Side-chain changes in a nanobody modelled against YedF

The target was the putative sulfur carrier protein YedF: MNEKKTIVPDYRLDMVGEPCPYPAVATLEAMPSLKKGEILEVVSDCPQSINNIPLDAKNYGYTVLDIQQDGPTIRYLIQK

The starting binder was a 119-residue nanobody (VHH): QVQLVESGGGLVQAGGSLRLSCAASGSISSINIMGWYRQAPGKQRELVAAIDSVLMPFYADSVKGRFTISRDNAKNTVYLQMNSLKPGDTAVYYCNLFDLLGFTYENYWGQGTQVTVSS

Here is the predicted structure of the unmutated complex.
Amino acid sequence: MNEKKTIVPDYRLDMVGEPCPYPAVATLEAMPSLKKGEILEVVSDCPQSINNIPLDAKNYGYTVLDIQQDGPTIRYLIQK
Amino acid sequence: QVQLVESGGGLVQAGGSLRLSCAASGSISSINIMGWYRQAPGKQRELVAAIDSVLMPFYADSVKGRFTISRDNAKNTVYLQMNSLKPGDTAVYYCNLFDLLGFTYENYWGQGTQVTVSS
């Protein structure tokens, strides 16, 4: 496995089954717990999260490293 | 353990108002979301309104401008002011606490309170 193609998150927030806006709100509440450079994986099946989570990350100065969609499930990697 | 106690449901004519209350007790983290869901017969439970610990509200499109959610953090109590009620608002309303602890969470639910809006 090539290290450049694989990002290993430090923590995971599993929001599958929670309605919008809960994945985005929970992400913002969790990010302060990370140290600088740490990565949070967020998993959501709320369709509107594809707009809300990246926008919130940009507004708070976090970096979205990856977004992967697998059917209804969307995985985000967000760095502090 | 968290317990939620709901009150304020009832029967009201269309155009009327009701105010729901829900008090949470027990061990609750500083990071949580309180909200109201509803379930009408034959339908799935849906989020109506939510409010986080810093008092930022969210509303379902179907209730925007008619319902107002508010929260007293000192009492761990959430309120739902429901104005301009329509027969389509008829449902059992459930109080919810989404309690985030680190990177895990728990959902707690009230027993539900019936709201019936007659035409």

The site on the target comprised a helical face bearing Y22, V25, A26, E29, A30 and S33, loop residues M15, E18 to P21 and L34, and strand residues including Y11, D14 and L40. The binder reached it through all three CDR loops and through framework residues Y37 and L47. Numbering is sequential along each chain and follows no antibody scheme.

None of these binders was made or assayed, and all structures and outcomes were computed. Each trial altered the best design so far, called the baseline, and was compared with it. Changed residues always belong to the binder, and the residues they touch to the target.

Trial 1 made the changes I31S/F58Y. In CDR1, I31 had rested against the target's E29, and in CDR2, F58 had lain on P21. Predicted affinity increased, and the pair became part of the baseline. S31 kept the E29 contact and added a hydrogen bond to it, while Y58 touched C20 as well as P21. A polar partner for the glutamate or broader coverage of the loop could explain the gain, but the two were not separated.

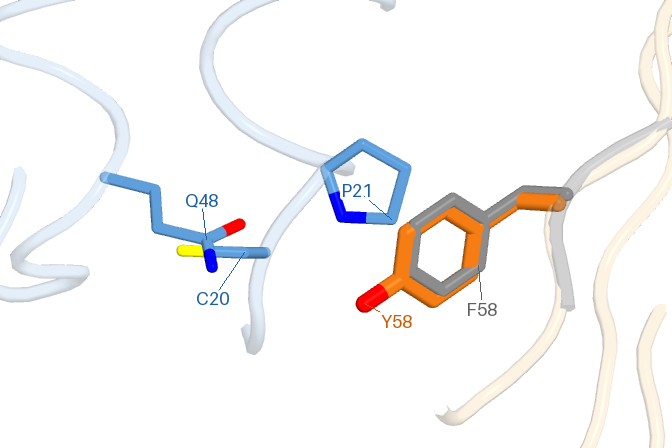
F58Y beside the target's C20, P21 and Q48, with the old side chain in gray, the new one in orange and target residues in blue. The close-ups each come from a single predicted structure, whose polar contacts are dashed; the text goes by what most predictions agree on, which may be fewer bonds.

Trial 2 introduced F98H in CDR3, where the phenylalanine had nestled among the target's M15, E18, Y22 and A26. Computed binding went down sharply, and the change was discarded. The variant could not be placed reliably on the target. Histidine's smaller, more polar ring was probably a poor match for this largely nonpolar patch.

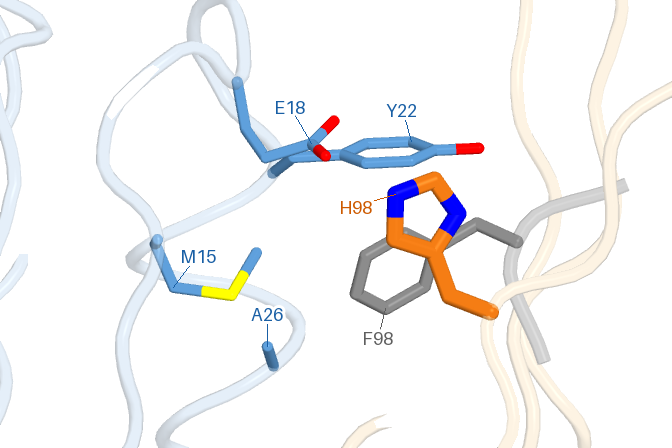
F98H with the target's M15, E18, Y22 and A26.

Trial 3 tested A50V in CDR2, whose alanine methyl had sat against the target's Y22. The variant underperformed by a wide margin in silico, so A50 stayed. No dependable binding geometry emerged. Since the binder's I33, L47 and F98 also surrounded Y22, there may have been no room for a branched side chain.

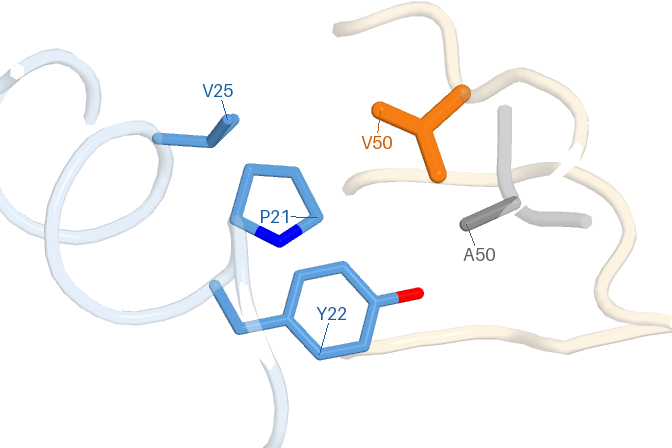
A50V with the target's P21, Y22 and V25.

In trial 4, I33L replaced a CDR1 isoleucine that had touched the target's Y22 and V25. Predicted affinity decreased, and the baseline kept I33. Leucine reached the same residues, so the contacts did not explain the loss. Moving the branch point along the side chain may have worsened the fit against the helix.

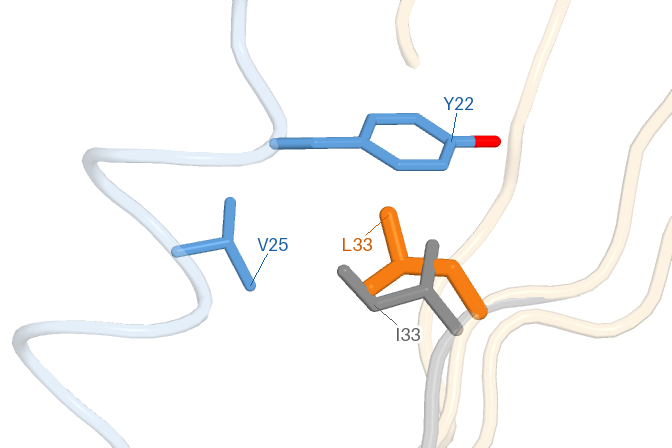
I33L with the target's Y22 and V25.

Trial 5 combined Y58D/F98Y. Y58 had covered the target's C20 and P21, and F98 had occupied the patch formed by M15, E18, Y22 and A26. Computed binding fell steeply, and neither change was kept. The model of the complex was too uncertain to interpret. Aspartate would replace a ring with a charge beside proline, and tyrosine would push a hydroxyl into a mostly nonpolar space, so either could have been responsible.

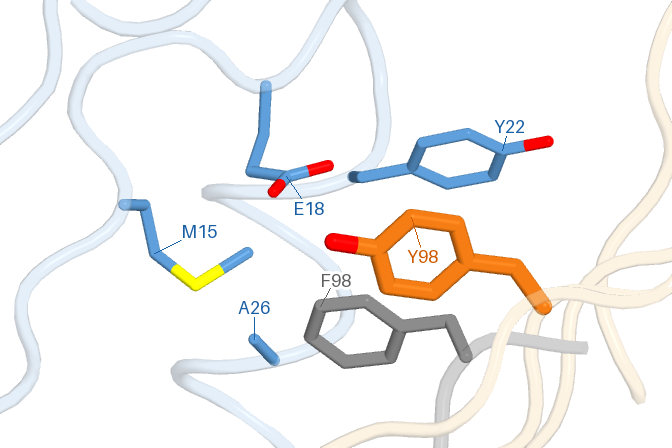
F98Y with the target's M15, E18, Y22 and A26.

Trial 6 altered CDR3 with L100W/Y105K. L100 had leaned on the target's E29, while Y105 had touched M15 and E18 and formed hydrogen bonds to E18 and the D14 backbone. The pair greatly underperformed the baseline in silico and was dropped. Its position on the target was unresolved. Tryptophan may have been too bulky, or lysine, although opposite in charge to E18, may have been unable to replace the tyrosine's flat surface.

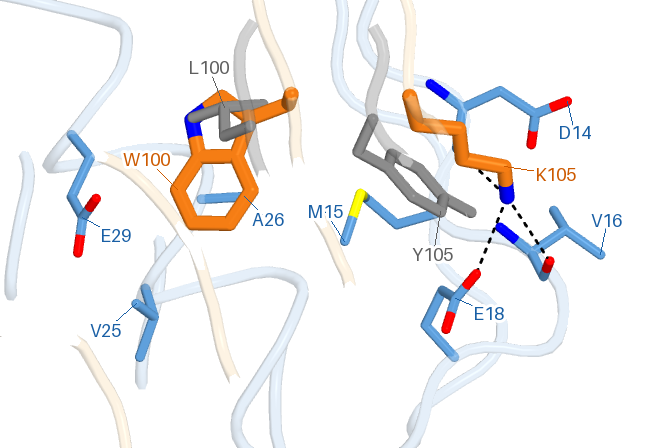
L100W/Y105K with the target's D14, M15, E18, V25, A26 and E29.

Trial 7 made the single change L100F, at the leucine that had rested on the target's E29. Computed binding went down, leaving the baseline as it was. F100 touched V25 and A26 in addition to E29, but the binder's F98 lost its contact with A26. The larger ring may have crowded its neighbor, gaining surface at the cost of the existing fit.

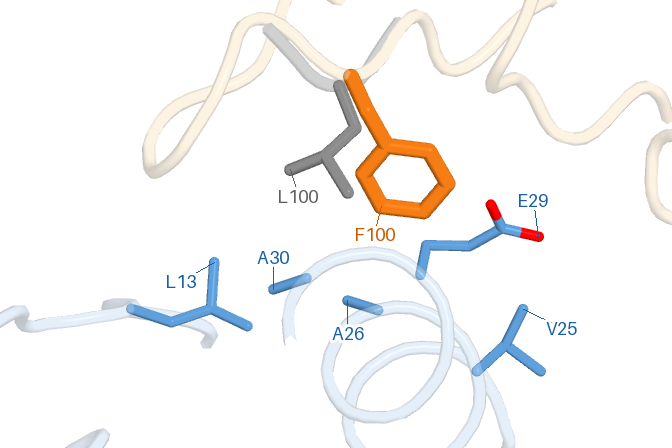
L100F with the target's V25, A26, E29 and A30.

Trial 8 paired S53V/Y105F. S53 in CDR2 had only grazed the target's E29, whereas Y105 had lain against M15 and E18, with hydrogen bonds to E18 and the D14 backbone. Predicted affinity decreased, and both changes were set aside. V53 made no consistent contact, and F105 still touched M15 and E18 but formed no hydrogen bonds. The missing hydroxyl at 105 was the likelier cause, though it was not tested alone.

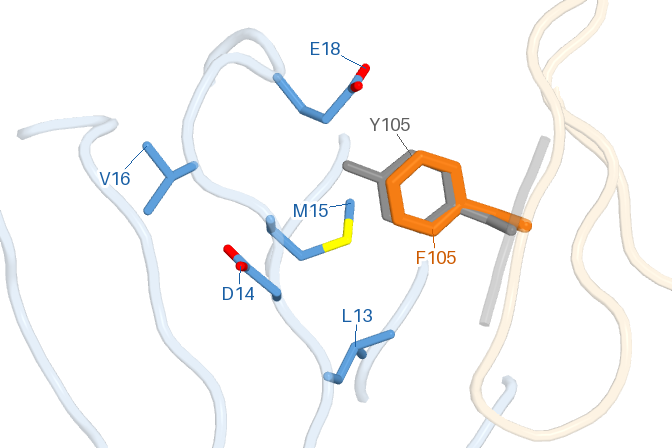
Y105F with the target's D14, M15 and E18.

Trial 9 introduced F98I in place of the ring that had contacted the target's M15, E18, Y22 and A26. A large decrease in predicted affinity followed, and F98 remained. No trustworthy model of the complex was obtained. Isoleucine is nonpolar, but it is shorter and branches near the backbone, which suggested that reach and shape also mattered here.

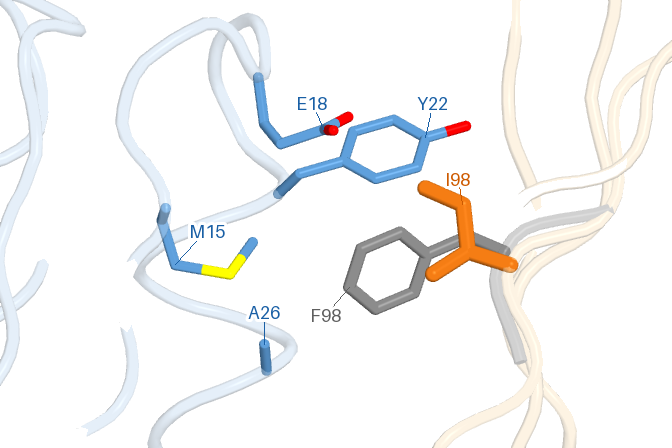
F98I, laid onto the earlier design's pose, with the target's M15, E18, Y22 and A26.

Trial 10 tested D52Y/F103R. D52 in CDR2 had sat near the like charge of the target's E29, and F103 in CDR3 had touched Y11, A30, L34 and L40. The variant underperformed heavily in silico and was not carried forward. Its binding mode was uncertain. Any relief of charge repulsion may have been outweighed by tyrosine's bulk, or by placing arginine on a nonpolar surface.

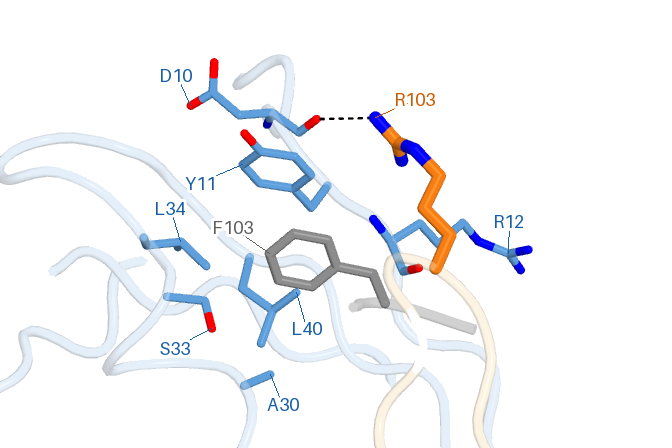
F103R with the target's Y11, A30, L34 and L40.

Trial 11 combined Y58L/F98I, replacing the ring on the target's C20 and P21 and the ring among M15, E18, Y22 and A26. Computed binding went far down, and the baseline was unchanged. Again the binder could not be positioned with confidence. F98I had done the same alone, so little could be concluded about L58 except that it offered no rescue.

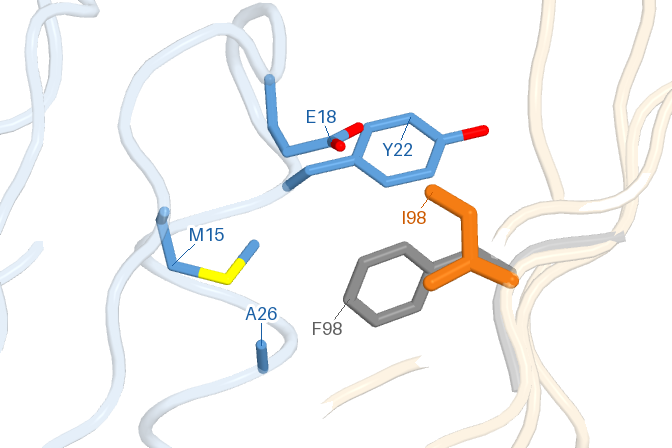
F98I, superposed on the earlier design's pose, with the target's M15, E18, Y22 and A26.

Trial 12 made the changes S31A/F98M. S31 had touched and hydrogen-bonded to the target's E29, and F98 had met M15, E18, Y22 and A26. This design outperformed the baseline in silico and replaced it. A31 retained the E29 contact without the hydrogen bond, and M98 touched M15, E18 and Y22 but not A26. These contacts did not explain the gain, and neither change was isolated. Methionine, being nonpolar, unbranched and flexible, may have adapted to the patch where histidine and isoleucine could not.

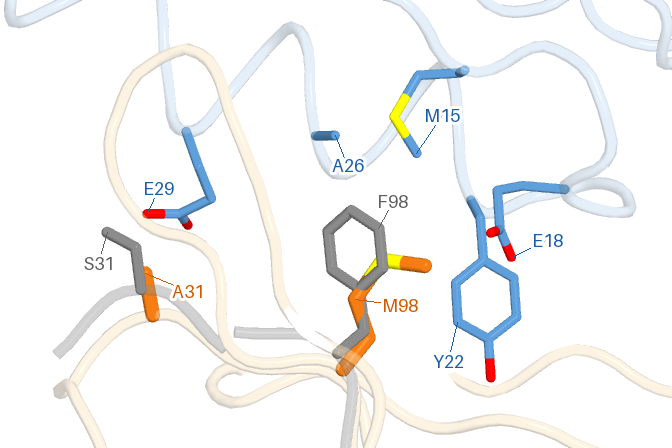
S31A/F98M with the target's M15, E18, Y22, A26 and E29.

Trial 13 introduced Y58V/Y105H. Y58 had spanned the target's C20 and P21, while Y105 in this baseline had touched M15 and E18 and hydrogen-bonded to E18. Predicted affinity decreased greatly, and both tyrosines were retained. V58 touched only P21. H105 contacted M15 and bonded to the D14 backbone but lost E18 entirely. Both replacements were probably too short to cover what the tyrosines had, although their shares of the loss were unknown.

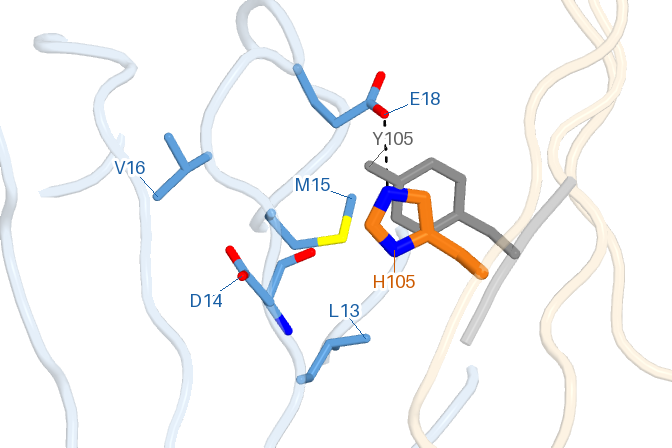
Y105H with the target's D14, M15 and E18.

Trial 14 tested I33G/N107D. The binder's I33 had rested on the target's Y22 and V25, and N107 in CDR3 had formed a hydrogen bond with E18. Computed binding dropped sharply, and the pair was rejected. The prediction gave no reliable arrangement of the two chains. Glycine would remove the side chain lying on the helix, and aspartate would set a negative charge against E18, so both were plausible causes.

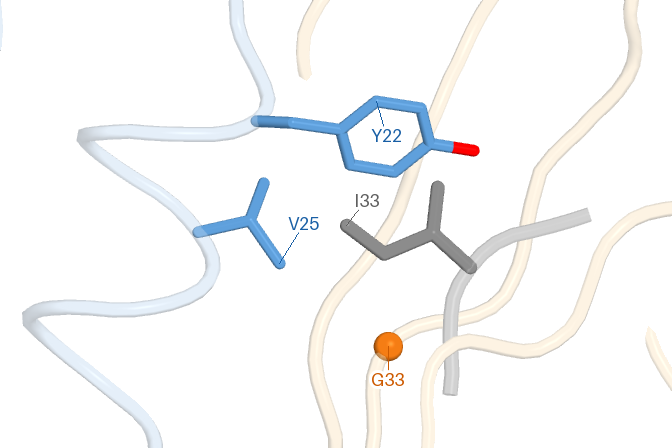
I33G with the target's Y22 and V25.

Trial 15 made the single change F103V, where the ring had spread across the target's Y11, A30, S33, L34 and L40. Predicted affinity increased, giving a new baseline. V103 touched only Y11, while the binder's Y105 gained a contact with L13. The smaller nonpolar residue may have let CDR3 settle more comfortably against the target's strand, despite covering less surface itself.

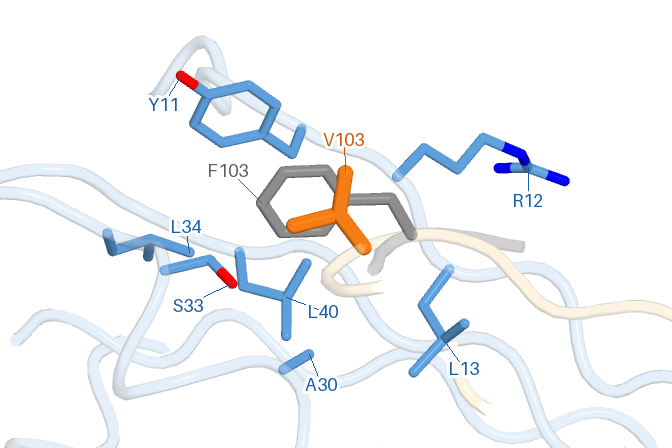
F103V with the target's Y11, L13, A30, S33, L34 and L40.

Trial 16 combined M98F/N107H. M98 had touched the target's M15, E18 and Y22, and N107 had hydrogen-bonded to E18. The variant strongly underperformed in silico, and the baseline stood. F98 contacted M15, Y22 and A26 but not E18, while H107 both touched E18 and bonded to it. The contacts did not clearly account for so large a loss. Because earlier baselines had accommodated F98, histidine or the two rings together may have crowded the region around E18.

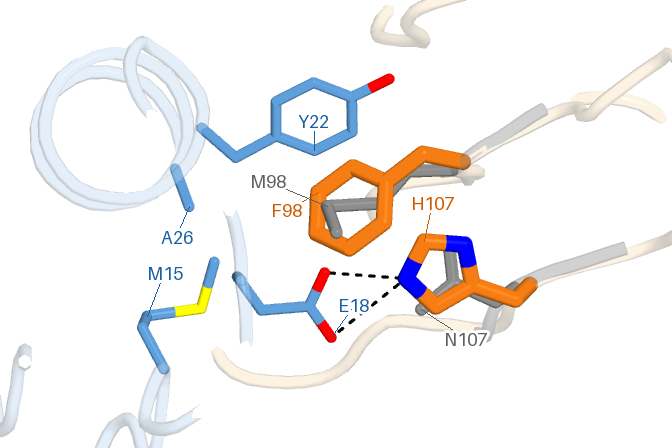
M98F/N107H with the target's M15, E18, Y22 and A26.

The best design overall came from trial 15 and differed from the start by I31A/F58Y/F98M/F103V. Its predicted affinity was far higher than that of the starting nanobody, and its interface was modelled with confidence.

Its sequence was: QVQLVESGGGLVQAGGSLRLSCAASGSISSANIMGWYRQAPGKQRELVAAIDSVLMPYYADSVKGRFTISRDNAKNTVYLQMNSLKPGDTAVYYCNLMDLLGVTYENYWGQGTQVTVSS

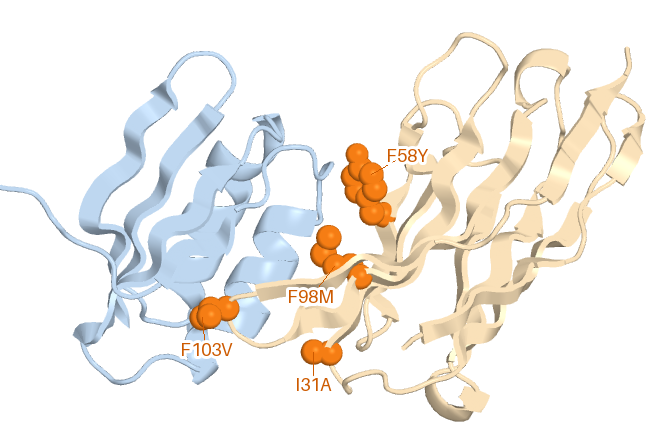
The final complex, with the target in pale blue, the binder in pale orange and the side chains that differ from the start as orange spheres.

Overall, the predictions favored a close nonpolar fit around the target's Y22, supplied by the binder's I33, L47, A50 and M98. Isoleucine was preferred to leucine at 33, and alanine to valine at 50. Position 98 accepted methionine or phenylalanine, but not histidine or isoleucine. Along the target's P19 to P21, the favored design placed Y37 and L47, which were never varied, and an aromatic ring at 58. At the target's E18, it used the neutral hydrogen-bond donors Y105 and N107, with Y105 also reaching L13, M15 and the D14 backbone. Every replacement at 105 or 107 accompanied lower predicted affinity, though always alongside another change.

Elsewhere, the predictions favored modest side chains: a small residue at 31 and leucine at 100 beside the target's E29, and valine at 103 against Y11. They argued against extra bulk at 50 and 100 and, less certainly, against charges on the nonpolar patches or an acidic residue facing E18. Wider contact was not itself a guide, since phenylalanine at 100 or 103 touched more of the target yet gave weaker computed binding than the smaller residue.